User: A tyrosine at the very end of the chain marks this site on the target, a bacterial HTH crp-type domain-containing protein.

Target: MINLNLFANDTYKLLKFLYDNQIQVKEDYYVVLSQQEIADILHYSKLKTNNIMKDLRNNDFITTFNNKRGKYMITNKGYKVIEILERKY

Starting minibinder: SSPIVEDFVSDLEKIGGSGEMQQILAEKFERLHRAEERARARGDKEKGAKFPMALLLIIVQASDAIDKGMPPEKAQQELLAMLDQALAQA

How do they meet?

Reply: The binder's helix 1 touches that residue, Tyr89. Helix 3 lies along the target's Lys77 to Leu85 stretch, and helix 4 reaches its N-terminal loop. Every structure, gain, loss and neutral result here is computed rather than measured.

User: How do the binder swaps Val5→Ile and Gln89→Glu affect binding? Val5 has no steady contact, and Gln89 grazes target Leu4.

Reply: Predicted binding improves, and this mutant becomes the working design. Neither new residue holds a target contact, so the interface doesn't explain the gain.

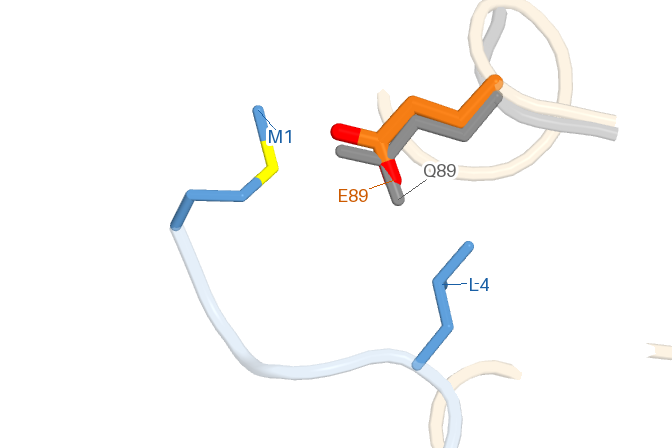
Gln89→Glu near target Met1 and Leu4, with the old side chain gray, the new orange and target residues blue. The close-ups each come from a single predicted structure, whose polar contacts are dashed; some don't hold up in repeat predictions, and the text doesn't count them.

User: Are Ile4→Leu, Leu56→Phe and Glu89→Tyr good or bad news? Ile4 touches target Tyr89, Leu56 meets target Phe7, Val81, Ile84 and Leu85, and Glu89 is free.

Reply: Bad news: predicted binding falls sharply, and no reliable pose emerges. Phenylalanine may crowd that hydrophobic patch, but the swaps can't be separated.

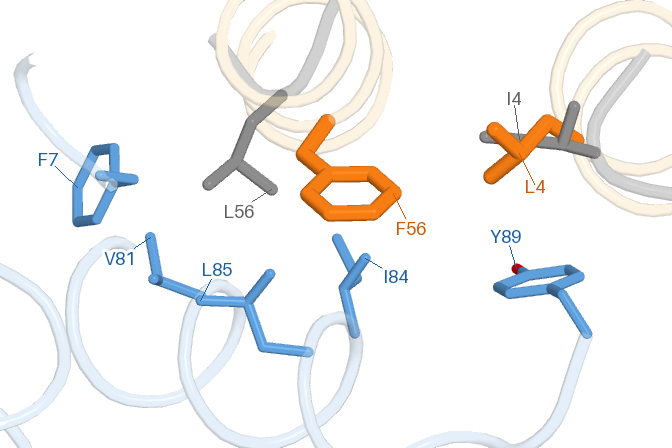
Leu56→Phe and Ile4→Leu overlaid on the earlier pose, with target Phe7, Val81, Ile84, Leu85 and Tyr89.

User: Would Pro3→Asp and Ser63→Thr leave binding unaffected? Pro3 rests on target Tyr89, and Ser63 hydrogen-bonds to target Lys80.

Reply: No, modelled binding drops steeply, with no convincing placement. Charge beside the tyrosine ring or branching within helix 3 could be responsible.

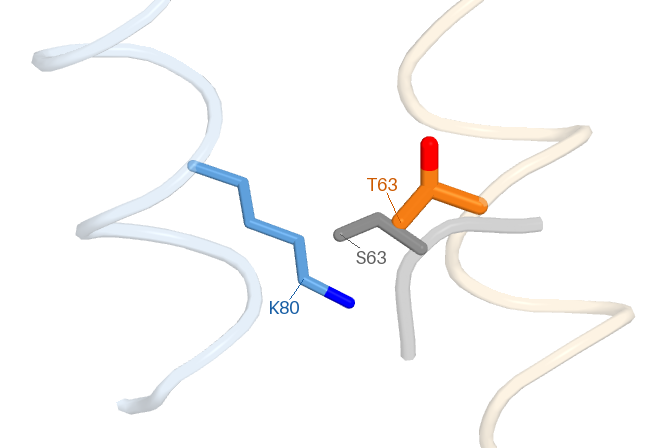
Ser63→Thr beside target Lys80.

User: Should I worry about Asp64→Glu? Asp64 lies against target Lys77.

Reply: Yes, binding is predicted to worsen. The binder sits differently, and Glu64 has no steady partner. The charge is unchanged, so length probably matters.

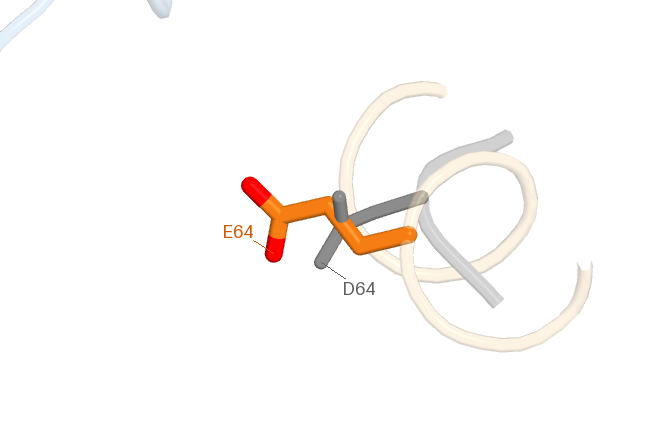
Asp64→Glu, with no target residue near enough to draw.

User: What does Leu57→Tyr do to binding? Leu57 touches target Ile2 and Phe61.

Reply: Computed binding goes far down, leaving the pose uncertain. A large, polar-tipped ring probably fits this hydrophobic spot poorly.

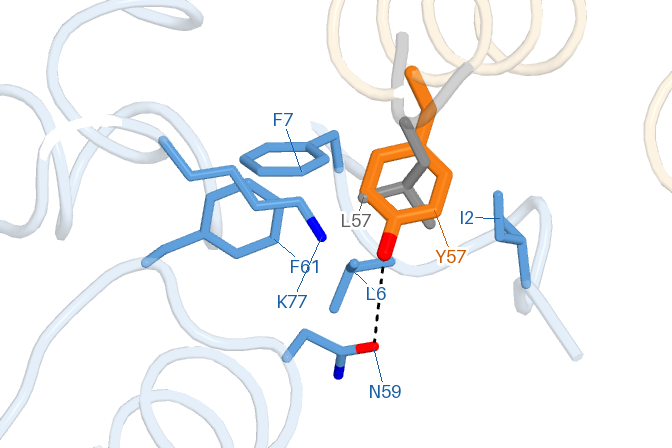
Leu57→Tyr among target Ile2, Leu6, Phe7 and Phe61.

User: Is Leu56→Lys good or bad news? Leu56 sits on target Phe7, Val81, Ile84 and Leu85.

Reply: Good news: predicted binding rises greatly, and the working design takes the swap. In a shifted pose, Lys56 lies against target Ile84, Leu85 and Tyr89 and hydrogen-bonds to the backbone of Leu85 and Arg87. Its carbon chain likely preserves hydrophobic contact while its amine caps exposed carbonyls where the target helix ends.

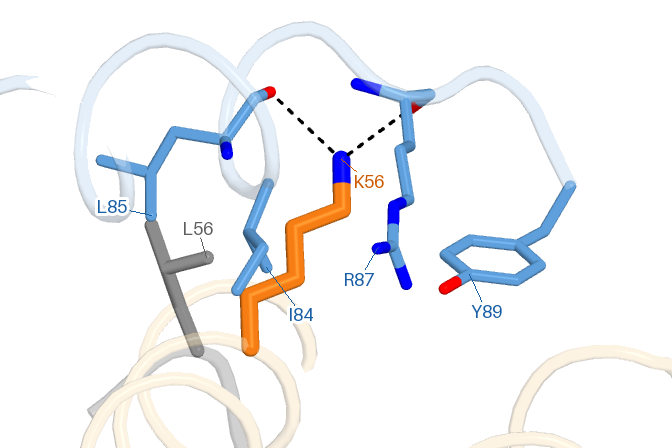
Leu56→Lys with target Ile84, Leu85, Arg87 and Tyr89.

User: Is binding unaffected by Ile5→Val, Asp7→Glu and Ser63→Met? Ile5 is free, Asp7 bonds to target Arg87 and Tyr89, and Ser63 to target Lys80.

Reply: Yes, essentially unaffected in the prediction, so the working design stays. Glu7 keeps the salt bridge and hydrogen bond. Met63 loses serine's hydrogen bond but touches target Lys80 and Ile84, perhaps an even trade.

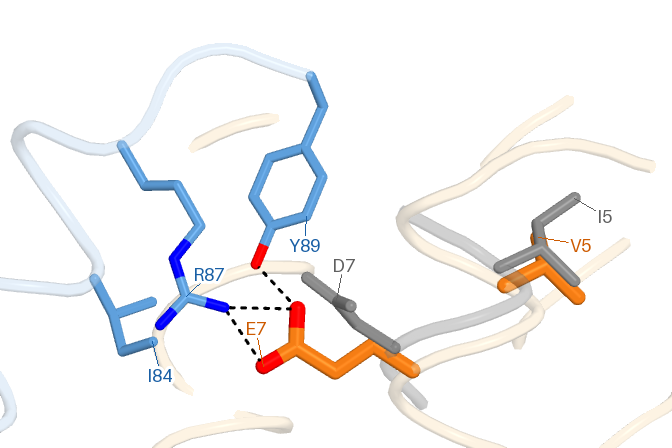
Asp7→Glu and Ile5→Val with target Ile84, Arg87 and Tyr89.

User: Should Pro52→Leu, Asp67→Gln and Gln85→Glu concern me? Pro52 has no steady contact, Asp67 salt-bridges target Lys80, and Gln85 touches target Leu4.

Reply: No, they are expected to enhance binding, and all join the working design. Leu52 stays free, Gln67 brushes target Asn76, and Glu85 remains on target Leu4. A salt bridge is lost, so these contacts don't explain the gain. Removing proline might steady helix 3.

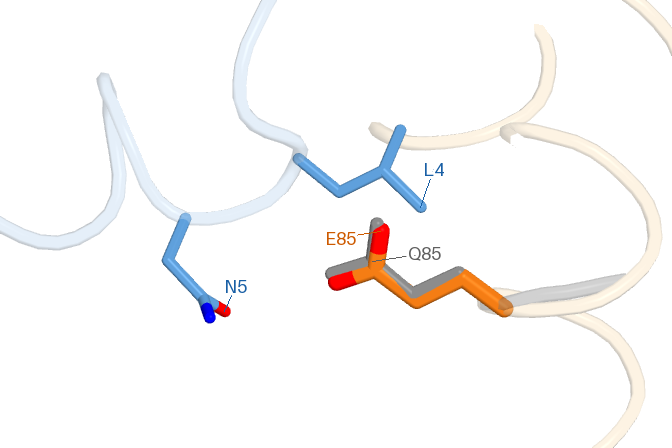
Gln85→Glu beside target Leu4 and Asn5.

User: How does binding respond to Ser63→Met and Met82→Glu? Ser63 touches target Lys80, and Met82 target Met1 and Ile2.

Reply: It goes down sharply in the model. The binder sits elsewhere, with Met63 on target Tyr30, Phe65 and Lys71, and Glu82 unpartnered. Met63 appeared earlier in a neutral mutant, so charge at a hydrophobic contact is the likelier, though unproven, cause.

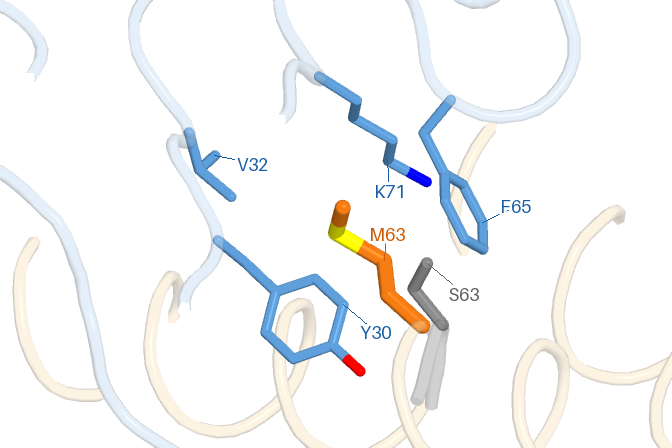
Ser63→Met with target Tyr30, Val32, Phe65 and Lys71.

User: Are Ala54→Thr and Met82→Gln good or bad news? Ala54 grazes target Leu4, and Met82 covers target Met1 and Ile2.

Reply: Bad news: predicted binding suffers greatly. Both new residues touch target Leu4, and Gln82 also meets target Met1 and hydrogen-bonds to Ile2's backbone. Yet Lys56 loses target Ile84 and Leu57 loses target Ile2, suggesting that the polar additions disturb the central packing.

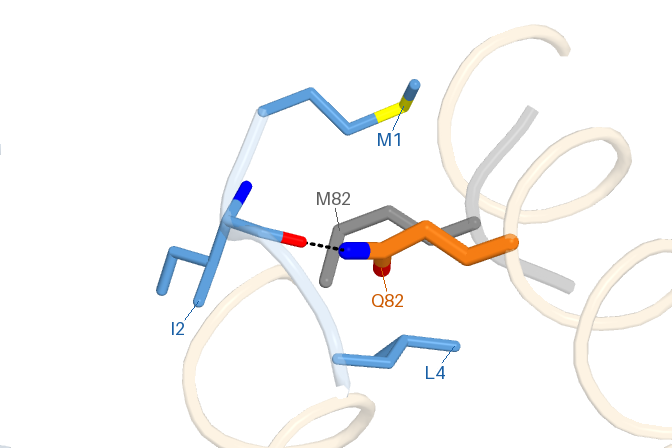
Met82→Gln with target Met1, Ile2 and Leu4.

User: Would Gln61→Arg and Glu85→Arg leave binding alone? Gln61 touches target Met1 and hydrogen-bonds to Ile2's backbone, while Glu85 meets target Leu4.

Reply: No, computed binding drops a long way. Neither arginine holds a contact, and Leu57 and Val60 lose target Ile2. Long, charged side chains may loosen the grip on this loop.

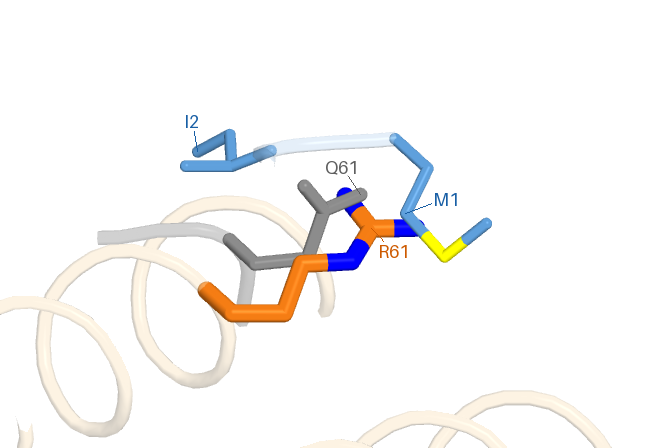
Gln61→Arg near target Met1 and Ile2.

User: Should I worry about Asp11→Leu, Ser63→Met and Gly69→Lys? Only Ser63 has a steady contact, with target Lys80.

Reply: Yes, binding is predicted to worsen. Met63 touches target Lys80 and Ile84, as in the neutral mutant, and the others stay free. The contacts leave the loss unexplained.

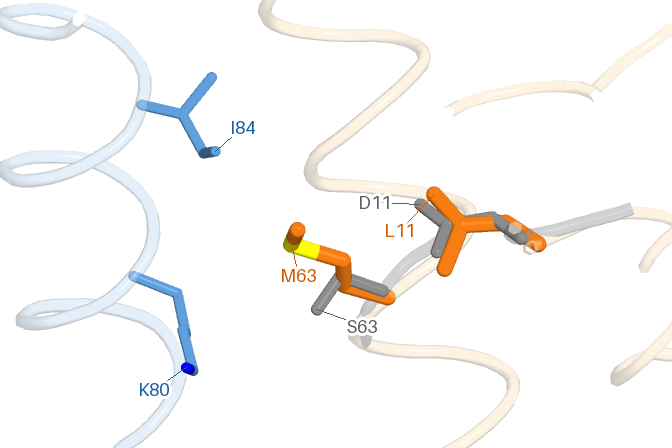
Ser63→Met and Asp11→Leu with target Lys80 and Ile84.

User: How does Lys56→Ser affect binding? Lys56 touches target Ile84, Leu85 and Tyr89 and bonds to the nearby backbone.

Reply: Predicted binding falls heavily. Ser56 keeps only target Ile84, and Asp7 loses its bonds to target Arg87 and Tyr89. A new salt bridge from Glu36 to target Arg87 doesn't compensate. Serine seems too short to cap the helix, whereas leucine lacked a side-chain donor.

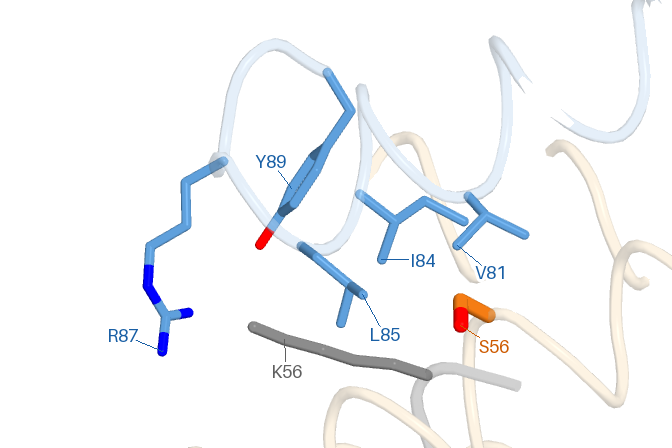
Lys56→Ser with target Val81, Ile84, Leu85, Arg87 and Tyr89.

User: Are Pro3→Val, Glu78→Asp and Glu85→Leu good or bad news? The originals touch target Tyr89, Met1 and Leu4, respectively.

Reply: Neutral news: modelled binding is about the same, and the working design stays. Val3 and Asp78 keep their partners, while Leu85 skims target Met1 and Leu4. These positions appear tolerant.

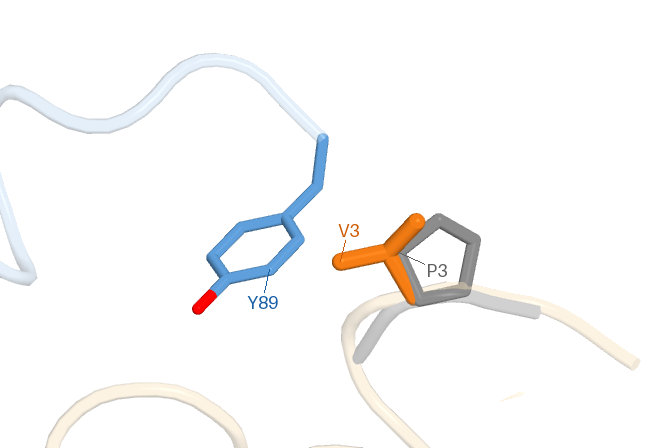
Pro3→Val beside target Tyr89.

User: Is binding unaffected by Leu57→Phe and Glu85→Ile? Leu57 now touches target Ile2, Leu4 and Phe7, and Glu85 target Leu4.

Reply: No, a large drop is predicted. Phe57 trades target Ile2 for Leu85, and Ile85 stays on target Leu4. Gln61 loses target Met1, and Lys68 its salt bridge to target Asp60. The earlier tyrosine result suggests ring bulk, though this mutant doesn't isolate it.

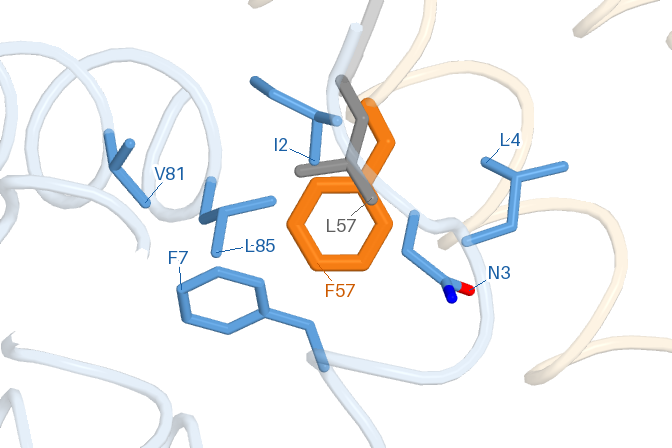
Leu57→Phe among target Ile2, Leu4, Phe7 and Leu85.

User: Should Ile4→Met, Ala54→Leu and Gln67→His concern me? Ile4 touches target Tyr89, while Ala54 and Gln67 graze target Leu4 and Asn76, respectively.

Reply: Yes, binding is predicted to worsen greatly. Each replacement rests against the same partner, but Ile59 loses target Ile84. Extra bulk may nudge helix 3 away, though no single swap can be blamed.

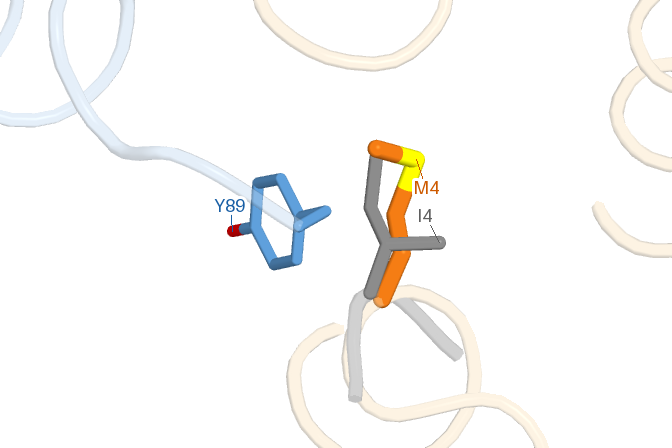
Ile4→Met beside target Tyr89.

User: Which design comes out best?

Reply: The one carrying Val5→Ile, Pro52→Leu, Leu56→Lys, Asp67→Gln, Gln85→Glu and Gln89→Glu. Its predicted binding is far better than the start's, and its interface is confidently modelled.

Final sequence: SSPIIEDFVSDLEKIGGSGEMQQILAEKFERLHRAEERARARGDKEKGAKFLMALKLIIVQASDAIQKGMPPEKAQQELLAMLDEALAEA

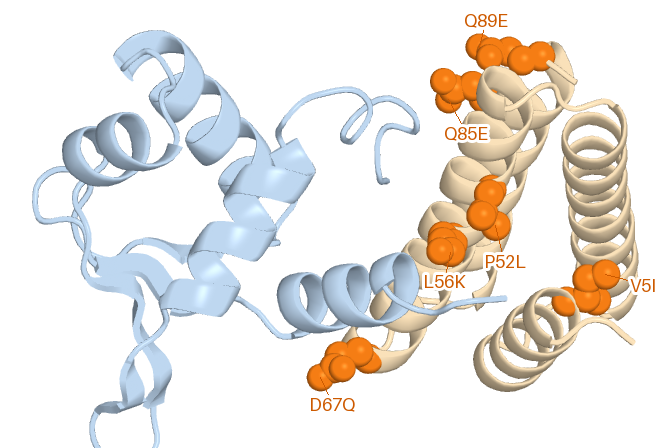
The final complex, with the target pale blue, the binder pale orange and changed side chains as orange spheres.

User: What does this target want from a binder?

Reply: The predictions most clearly favor lysine at binder position 56, long enough to cross target Ile84 and Leu85 and hydrogen-bond to the backbone. Around it, they favor non-aromatic hydrophobic packing, especially Leu57 on target Ile2, Leu4 and Phe7, supported by binder Met53, Ile59 and Val60.

At one end, the favored design holds target Met1 and Ile2 with hydrophobic Met82 and hydrogen-bonding Gln61. At the other, an acid at position 7 meets target Arg87 and Tyr89. Short Asp64 suits target Lys77.

The predictions argue against rings at 57, serine at 56 and glutamate at 64. Less certainly, because these came with other swaps, they disfavor polar residues at 82, arginine at 61 and extra bulk at 54.